Student: The target is a DUF5082 family protein from Bacillaceae, possibly just one domain: MSDVEKAVNILNHEISRLSGIMSENELKIKRLWKAKSNIENDQEELIHHQKKVYKPEFSSNTWAGRHASKHLNILDRINRSYKQIANNQVEDVIDAIESKIKQLESENHHLMSSVISKRRELSGLRN
The starting binder is an antibody Fv: VH: EVQLLESGGGLVQPGGSLRLSCAASGLDFSRSYMTWVRQAPGKGLEWVSGINDDGSNKYYADSVKGRFTISRDNSKNTLYLQMNSLRAEDTAVYYCAKGRKLLGGLRYWGQGTLVTVSS VL: DIQMTQSPSSLSASVGDRVTITCRSSQGIRYYLAWYQQKPEKAPQSLIYATNNLKSGVPSRFSGSGSGTDFTLTISNLQPEDFATYYCQQFDNYPHTFGGGTKVEIK

Computed backbone of the complex, before any changes:
């Protein structure tokens, strides 16, 4: 096997390896987009269902009704605080997903540059 | 529960000015990328302007550069579009829309406000 | 600016039909394409994000596919509520341009 044939084989193997990493990253990016979309949809559904829980009927004209109304006000404040904390945590997860997508896209940009360089080198050997 | 409500549209003469507002509720406005999209009567959607979450980056379509200014006030959950030197071709329904940095899609839309530029 | 070309500009179809709408970008936009539905005298509504992700509440008869420059929206088993105008939008680079729209009409 000539030295040129050995060099061609090495370059083809590297191009295949780098292209494989790019394909894996592409699949990861697609999965991260799907995860982001699912999280956003779940957040909307959770907010919608929580609203339906807080509509009990009480008469405010009795002592028991006035006492229950005070408890509902306290529970409502606790629920609003809990919802704010949970929403912030969800937004942080979405931000992390977006950052990871950006990282993987940047990696694939660099990998493509390397593949182009190695294909140029391969073309020079085959002449 | 997420609501975007545009206001400030109306009839104005060519060369005039209007300021559109978009009041947002039911979302974390300060993390949102906001967009103005317009639609001339009987025509398609046209992207007009965008602004990032803290207002440090602003983007404009060539057709409105130098005449329109996008801004936001995160303390009031409000998006603005200052429109100056208005022309007949600016006649459209103006929508505000909300997306995220990488989401790209405009997940929530307002009902629109009509701007008519006519002498 | 990235130009988005939608085709067809209009089509006529019957309930139960399968329709396909295409959107072509003037340069690669990766997966950064969204689809919207707009009914007469209403604001647009989001259908699909990032090429093929359905928004909550969107029926599974809607699907998206494509990559790079060529994208499709497919509606299987067309329903009466699906007669509307559909728009694509790229969000890969500013300005985030829209396609010209496709009006789907009842035959």
């Amino acid at each position: 096997m000539s030295d040129v044939e050995k060099a061609v084989n090495i370059l083809n193997h590297e191009i295949s390896r780098l292209s494989g990493i790019m394909s894996e990253n592409e699949l990861k990016i697609k999965r991260l987009w799907k995860a982001k979309s699912n999280i956003e949809n779940d957040q909307e559904e959770l907010i919608h269902h929580q609203k339906k829980v807080y509509k009990p009927e009480f008469s405010s004209n009795t002592w028991a009704g006035r006492h229950a109304s005070k408890h509902l006000n306290i529970l409502d404040r606790i629920n609003r605080s809990y919802k704010q904390i949970a929403n912030n945590q969800v937004e942080d997860v979405i931000d992390a997903i977006e950052s990871k997508i950006k990282q993987l896209e940047s990696e694939n940009h660099h990998l493509m540059s390397s593949v182009i360089s190695k294909r140029r080198e391969l073309s020079g050997l085959r002449n | 529960e997420v609501q975007l409500l545009e206001s400030g549209g109306g009839l104005v003469q060519p060369g005039g000015s209007l300021r559109l507002s978009c009041a947002a509720s039911g979302l974390d406005f300060s993390r949102s990328y906001m967009t103005w999209v317009r639609q001339a009567p009987g025509k398609g959607l046209e992207w007009v302007s965008g602004i990032n979450d803290d207002g440090s980056n602003k983007y404009y379509a060539d057709s409105v550069k130098g005449r329109f200014t996008i801004s936001r006030d995160n303390s009031k959950n409000t998006l603005y579009l200052q429109m100056n030197s208005l022309r007949a071709e600016d006649t459209a329904v103006y929508y505000c829309a909300k997306g995220r940095k990488l989401l790209g899609g405009l997940r929530y839309w307002g009902q629109g406000t009509l701007v008519t530029v006519s002498s | 600016d990235i130009q988005m070309t939608q085709s067809p500009s209009s089509l006529s179809a019957s309930v139960g039909d399968r329709v396909t709408i295409t959107c072509r970008s003037s340069q690669g936009i990766r997966y950064y394409l969204a689809w919207y539905q707009q009914k007469p005298e209403k604001a647009p509504q989001s259908l699909i994000y990032a090429t093929n992700n359905l928004k909550s509440g969107v029926p599974s008869r809607f699907s998206g596919s494509g990559s790079g420059t060529d994208f499709t929206l497919t509606i299987s088993n067309l329903q009466p509520e699906d007669f509307a105008t559909y728009y694509c939008q790229q969000f890969d680079n500013y300005p985030h341009t829209f396609g010209g729209g496709t009006k789907v009409e009842i035959k």
Where does it sit?

Tutor: On a helical surface where acidic residues and lysines surround Trp33. Structures and binding effects here, however plausible, are only predictions. H: and L: mark the binder's heavy and light chains, each numbered sequentially; unprefixed residues are the target's.

Student: L:Tyr32 touches Trp33 and hydrogen-bonds to Glu105, while the L:Leu54 backbone bonds to Asn41. Verdict on L:Y32H with L:L54I?

Tutor: Highly detrimental, by prediction, with no reliable placement on the target. Histidine may fail to reach Glu105, though either mutation could be responsible.

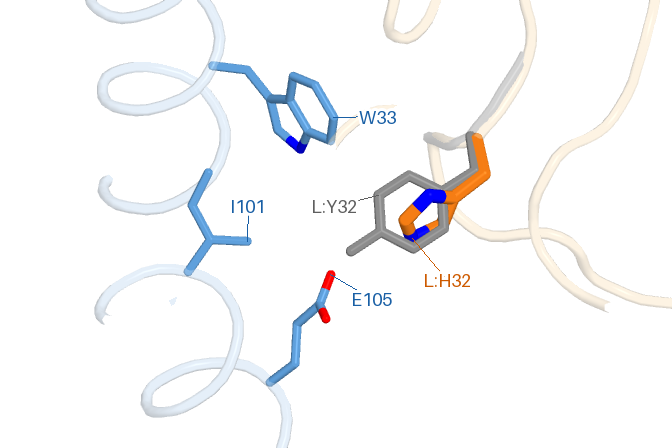
L:Y32H overlaid on the earlier pose near Trp33 and Glu105, with the old side chain gray, the new orange and target residues blue. Here and below, any dashes link polar atoms that lie close in one sampled model; the text follows the consensus of the predictions, so the two can differ.

Student: H:Leu103 rests against Trp33, and L:Asn53 against Ser37. Would H:L103Y with L:N53L beat the incumbent, our best design so far?

Tutor: Most likely, yes, and it becomes the incumbent. H:Tyr103 only grazes Trp33, but L:Leu53 lies against Trp33, Lys34 and Ser37. Leucine plausibly suits the indole ring and lysine's hydrocarbon stem, though neither mutation is isolated.

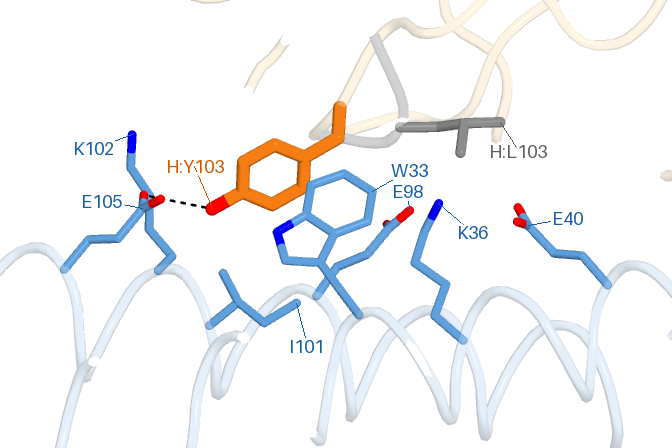
H:L103Y near Trp33, Lys36 and Glu98.

Student: H:Arg100 forms salt bridges with Glu91, Asp95 and Glu98, H:Tyr108 bonds to Glu44, and L:Tyr32 to Glu105. Do H:R100G, H:Y108L and L:Y32S improve binding?

Tutor: No, predicted binding is far worse, with no dependable pose. Stripping partners from so many carboxylates is a likely cause.

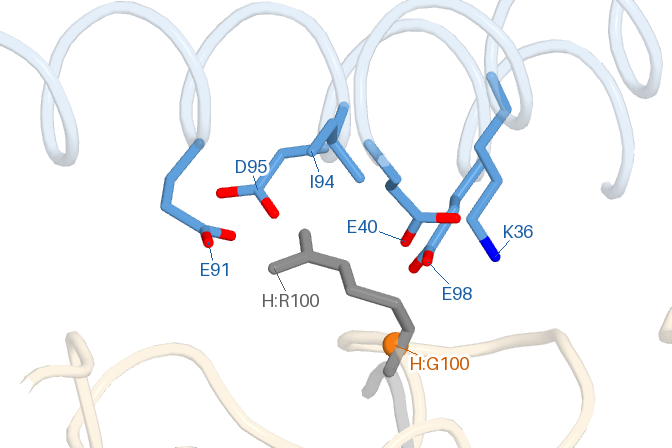
H:R100G near Glu91, Asp95 and Glu98.

Student: H:Arg107 pairs with Glu40 and Glu44, and L:Ser56 bonds to Asn41 and Glu45. How do H:R107S and L:S56T, with H:R100N at the acidic cluster, affect recognition?

Tutor: Modelled recognition suffers badly, and the placement is uncertain. Short, neutral side chains probably cannot replace arginines on this acidic surface.

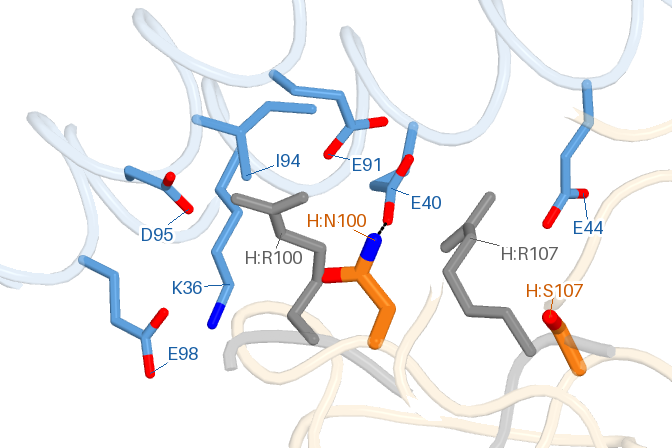
H:R100N and H:R107S near Glu40, Glu44, Glu91 and Asp95.

Student: L:Leu53 covers Trp33, Lys34 and Ser37; L:Lys55 brushes Asn41 and Glu44. Say we introduce L:L53K and L:K55R. Gain, loss or no real change?

Tutor: A large predicted loss, without a trustworthy pose. L:Lys53 would put positive charge beside Lys34, so repulsion is one possibility.

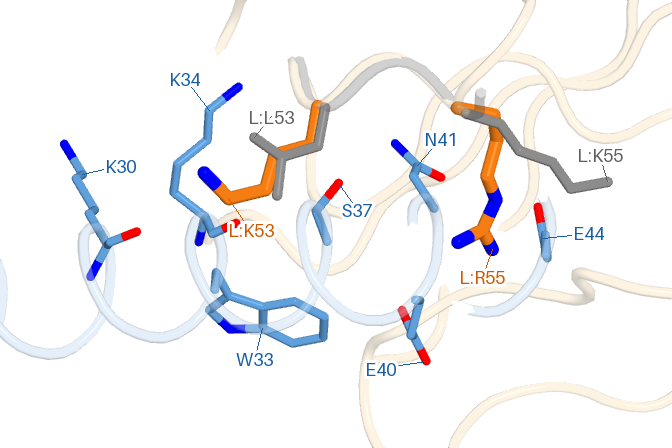
L:L53K and L:K55R overlaid on the earlier pose near Lys34 and Glu44.

Student: H:Leu102 leans on Glu98, which H:Arg100 also engages, and L:Tyr32 bonds to Glu105. Are H:R100K, H:L102H and L:Y32F favorable?

Tutor: No, strongly unfavorable in the prediction, and no clear pose emerges. Lysine keeps the charge but lacks arginine's broad hydrogen-bonding head, and phenylalanine lacks the hydroxyl. Either could matter, as could the histidine.

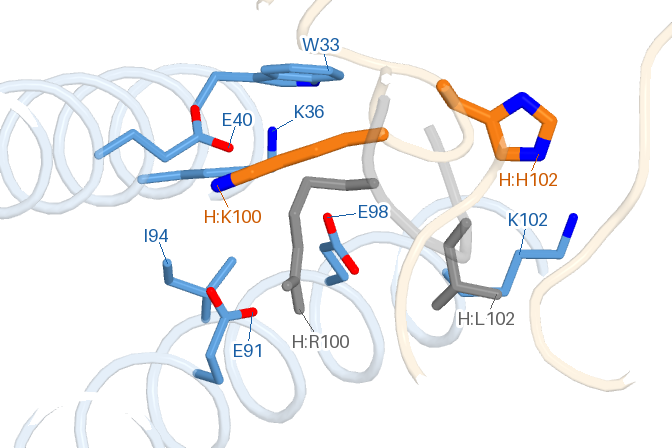
H:R100K and H:L102H overlaid on the earlier pose near Glu91, Glu98 and Lys102.

Student: The framework residue L:Tyr49 touches Trp33 and bonds to Ser37 and Glu40; L:Leu53 also touches Trp33. Verdict on L:Y49S with L:L53D?

Tutor: Detrimental, as modelled. L:Asp53 gains a salt bridge with Lys34, but L:Ser49 merely skims Ser37, and both leave Trp33. The charge pair apparently cannot repay the lost packing and hydrogen bonds.

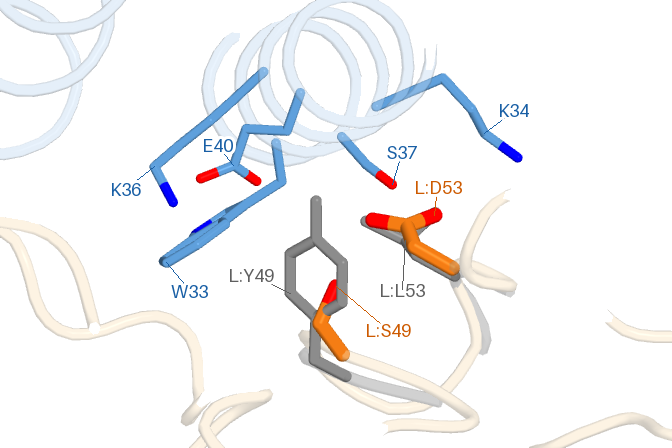
L:L53D and L:Y49S near Trp33, Lys34, Ser37 and Glu40.

Student: Neither L:Thr51 nor L:Asn93 makes lasting contact with the target. Would L:T51I with L:N93S beat the incumbent?

Tutor: Most likely, yes, and both carry forward. Neither new residue touches the target steadily, although H:Leu102 now meets Lys102. The loops may shift, but the contacts don't really explain the gain.

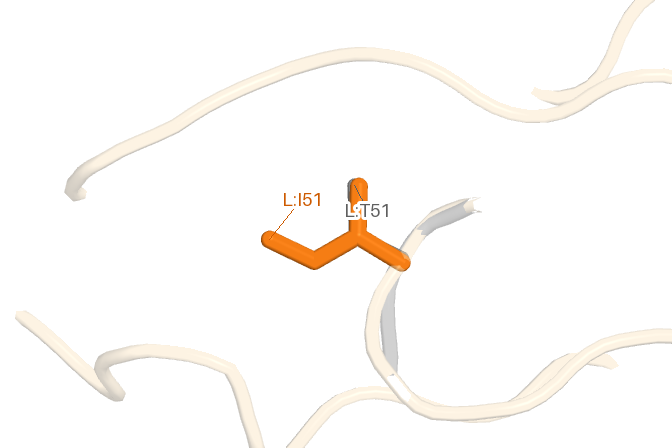
L:T51I, with no target residue close enough to draw.

Student: H:Tyr103 grazes Trp33 and Lys36, while H:Arg100 holds its acidic cluster. Do H:R100T and H:Y103I make the binder stick better?

Tutor: No, it is expected to bind far worse, with no settled pose. Losing the arginine's salt bridges seems the likelier cause, since the tyrosine makes so little contact.

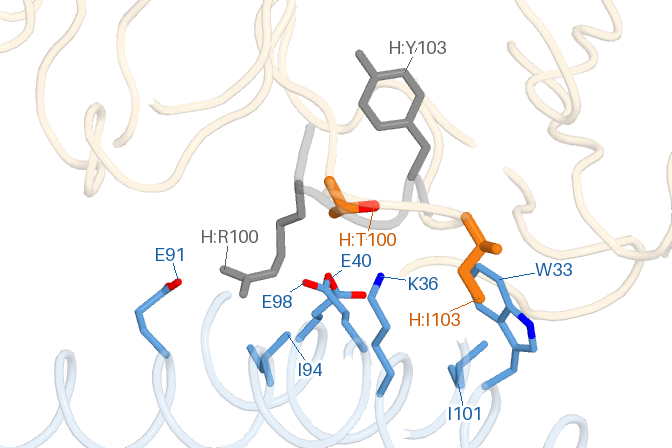
H:R100T and H:Y103I overlaid on the earlier pose near Trp33, Glu91 and Glu98.

Student: H:Leu102 now contacts Trp33, Glu98, Ile101 and Lys102. L:Ala50 adjoins Trp33, and L:Ser56 bonds to Asn41 and Glu45. What do H:L102Y, L:A50Y and L:S56N do to recognition?

Tutor: Predicted recognition suffers. H:Tyr102 keeps only Glu98 and Lys102, and L:Asn56 loses Glu45. L:Tyr50 reaches Lys30 as well as Trp33, but L:Tyr31 leaves Ile29 and Trp33, suggesting that the added rings crowd this patch.

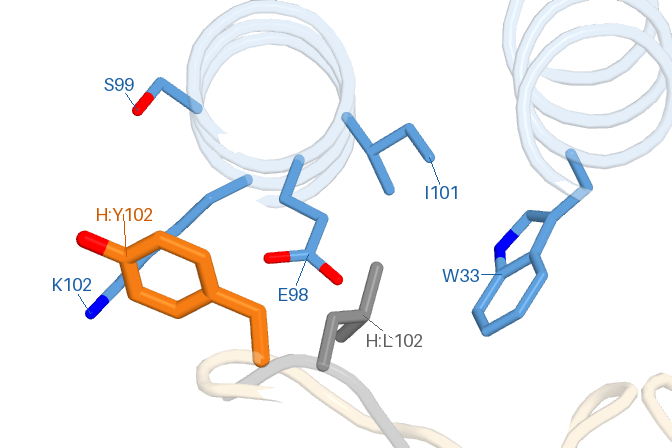
H:L102Y near Trp33, Glu98, Ile101 and Lys102.

Student: Take H:R100I, H:Y108N and L:S56H, whose old residues engage the Glu91 cluster, Glu44 and Glu45 respectively. Gain, loss or no real change?

Tutor: A large computed loss. H:Ile100 touches only Glu40, H:Asn108 makes no lasting contact, and L:His56 keeps Asn41 but loses Glu45. H:Lys101 picks up Asp95, apparently too little compensation for so many polar bonds.

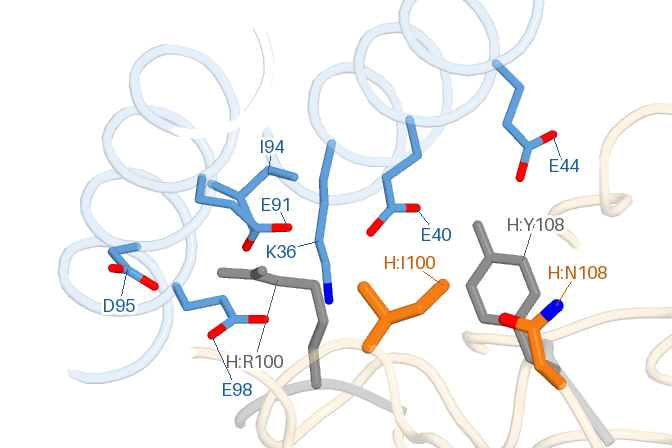
H:R100I and H:Y108N near Glu40, Glu44, Glu91 and Asp95.

Student: H:Arg100 bridges the acids and touches Ile94; H:Leu102 spans Trp33 to Lys102. Is H:R100S with H:L102I favorable?

Tutor: No, the prediction is unfavorable. H:Ser100 and the H:Ile102 backbone bond to Glu98, and H:Lys101 pairs with Asp95. That may soften the loss, but the arginine's salt bridges and most of the leucine's packing are gone.

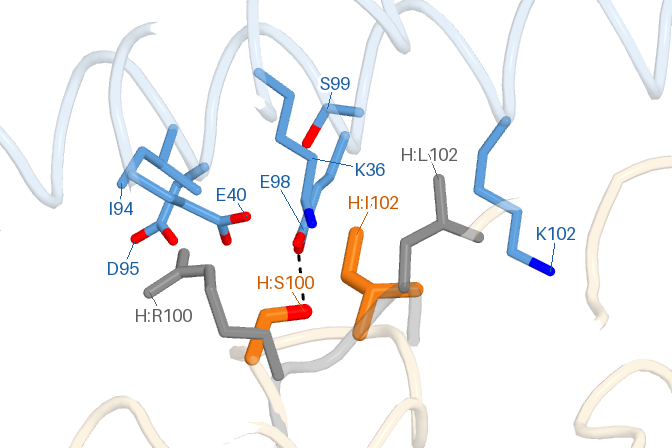
H:R100S and H:L102I near Asp95, Glu98 and Lys102.

Student: H:Leu102 and L:Ala50 both touch Trp33, and the L:Leu54 backbone bonds to Asn41. Verdict on H:L102M, L:A50G and L:L54F?

Tutor: Detrimental, by prediction. H:Met102 only skims Glu98 and Lys102, and L:Gly50 hardly meets Trp33. L:Phe54 preserves the backbone bond, so looser packing around the tryptophan is the likelier explanation.

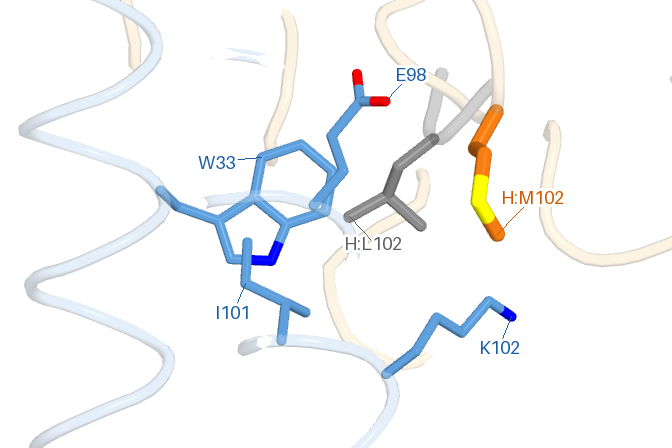
H:L102M near Trp33, Glu98, Ile101 and Lys102.

Student: H:Gly104 brushes Trp33 and Lys36, H:Arg100 holds the acids, and L:Ser56 bonds to Asn41 and Glu45. Would H:R100P, H:G104L and L:S56Y beat the incumbent?

Tutor: Probably not; it is predicted to fall far short, with no convincing placement. Besides removing charge, adding proline and replacing glycine could distort CDR-H3.

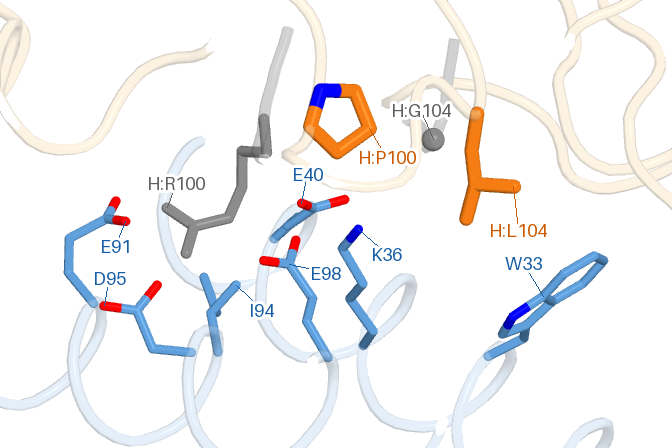
H:R100P and H:G104L near Trp33, Lys36 and Glu98.

Student: L:Arg30 pairs with Glu105, L:Leu53 covers Trp33, and H:Tyr103 grazes it. Do H:Y103T, L:R30S and L:L53N improve binding?

Tutor: No, modelled binding is far worse. H:Thr103 has no lasting contact, L:Ser30 scarcely reaches Glu105, and L:Asn53 keeps Lys34 and Ser37 but loses Trp33. The missing salt bridge and reduced tryptophan cover may both contribute.

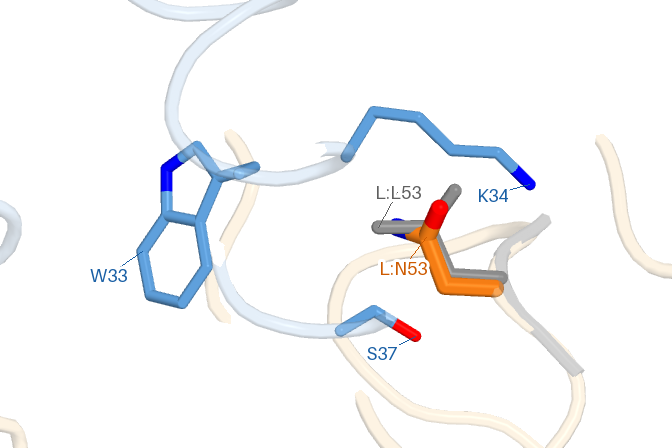
L:L53N near Trp33, Lys34 and Ser37.

Student: H:Asp28 has no steady contact, H:Tyr103 brushes Trp33 and Lys36, and L:Lys55 now pairs with Glu44. How do H:D28T, H:Y103I and L:K55Y affect recognition?

Tutor: Predicted recognition improves, giving a new incumbent. H:Ile103 nestles against Trp33, Glu98, Ile101 and Lys102, and its backbone bonds to Lys36 and Glu98. H:Thr28 meets Glu91, while L:Tyr55 gives up the salt bridge and just brushes Asn41. H:Arg100 swings over to Glu40 and Asn41.

Compact isoleucine may fit better than tyrosine, and removing aspartate may ease repulsion from Glu91, but neither is isolated. H:Y103I also appears in the far weaker prediction with H:R100T, so its setting seems to matter.

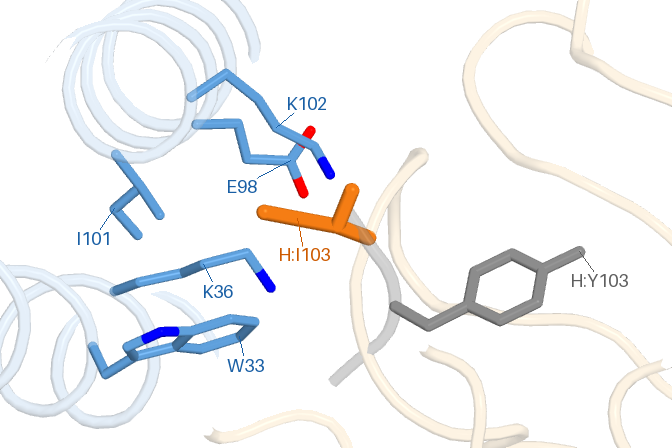
H:Y103I near Trp33, Lys36, Glu98, Ile101 and Lys102.

Student: Which design is best overall?

Tutor: This last variant, predicted to bind far better than the start, with a confidently modelled interface. It carries H:D28T, H:L103I, L:T51I, L:N53L, L:K55Y and L:N93S: VH: EVQLLESGGGLVQPGGSLRLSCAASGLTFSRSYMTWVRQAPGKGLEWVSGINDDGSNKYYADSVKGRFTISRDNSKNTLYLQMNSLRAEDTAVYYCAKGRKLIGGLRYWGQGTLVTVSS VL: DIQMTQSPSSLSASVGDRVTITCRSSQGIRYYLAWYQQKPEKAPQSLIYAINLLYSGVPSRFSGSGSGTDFTLTISNLQPEDFATYYCQQFDSYPHTFGGGTKVEIK

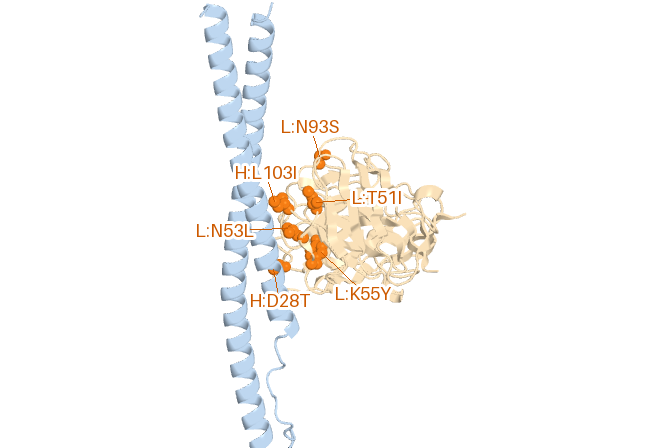
The final complex, target pale blue and binder pale orange, with side chains that differ from the start as orange spheres.

Student: What does this target want from a binder?

Tutor: The predictions favor a snug nonpolar cover for Trp33, supplied by H:Ile103, L:Leu53, L:Ala50 and the tyrosines L:Tyr31, L:Tyr32 and L:Tyr49.

Around it, they favor positive side chains facing the acids. In the final model, H:Arg31 and H:Lys101 serve Glu91, Asp92 and Asp95 between them, H:Arg100 serves Glu40 and Glu44, H:Arg107 serves Glu44, and L:Arg30 serves Glu105. Hydroxyls on L:Tyr32, L:Tyr49, H:Tyr108 and L:Ser56 suit the glutamates too.

They disfavor replacing H:Arg100 or H:Leu102, putting polar or charged residues at L:53, and enlarging L:Ser56. Every variant making those changes fares worse in the predictions, though always alongside other mutations, so the individual costs remain inferences.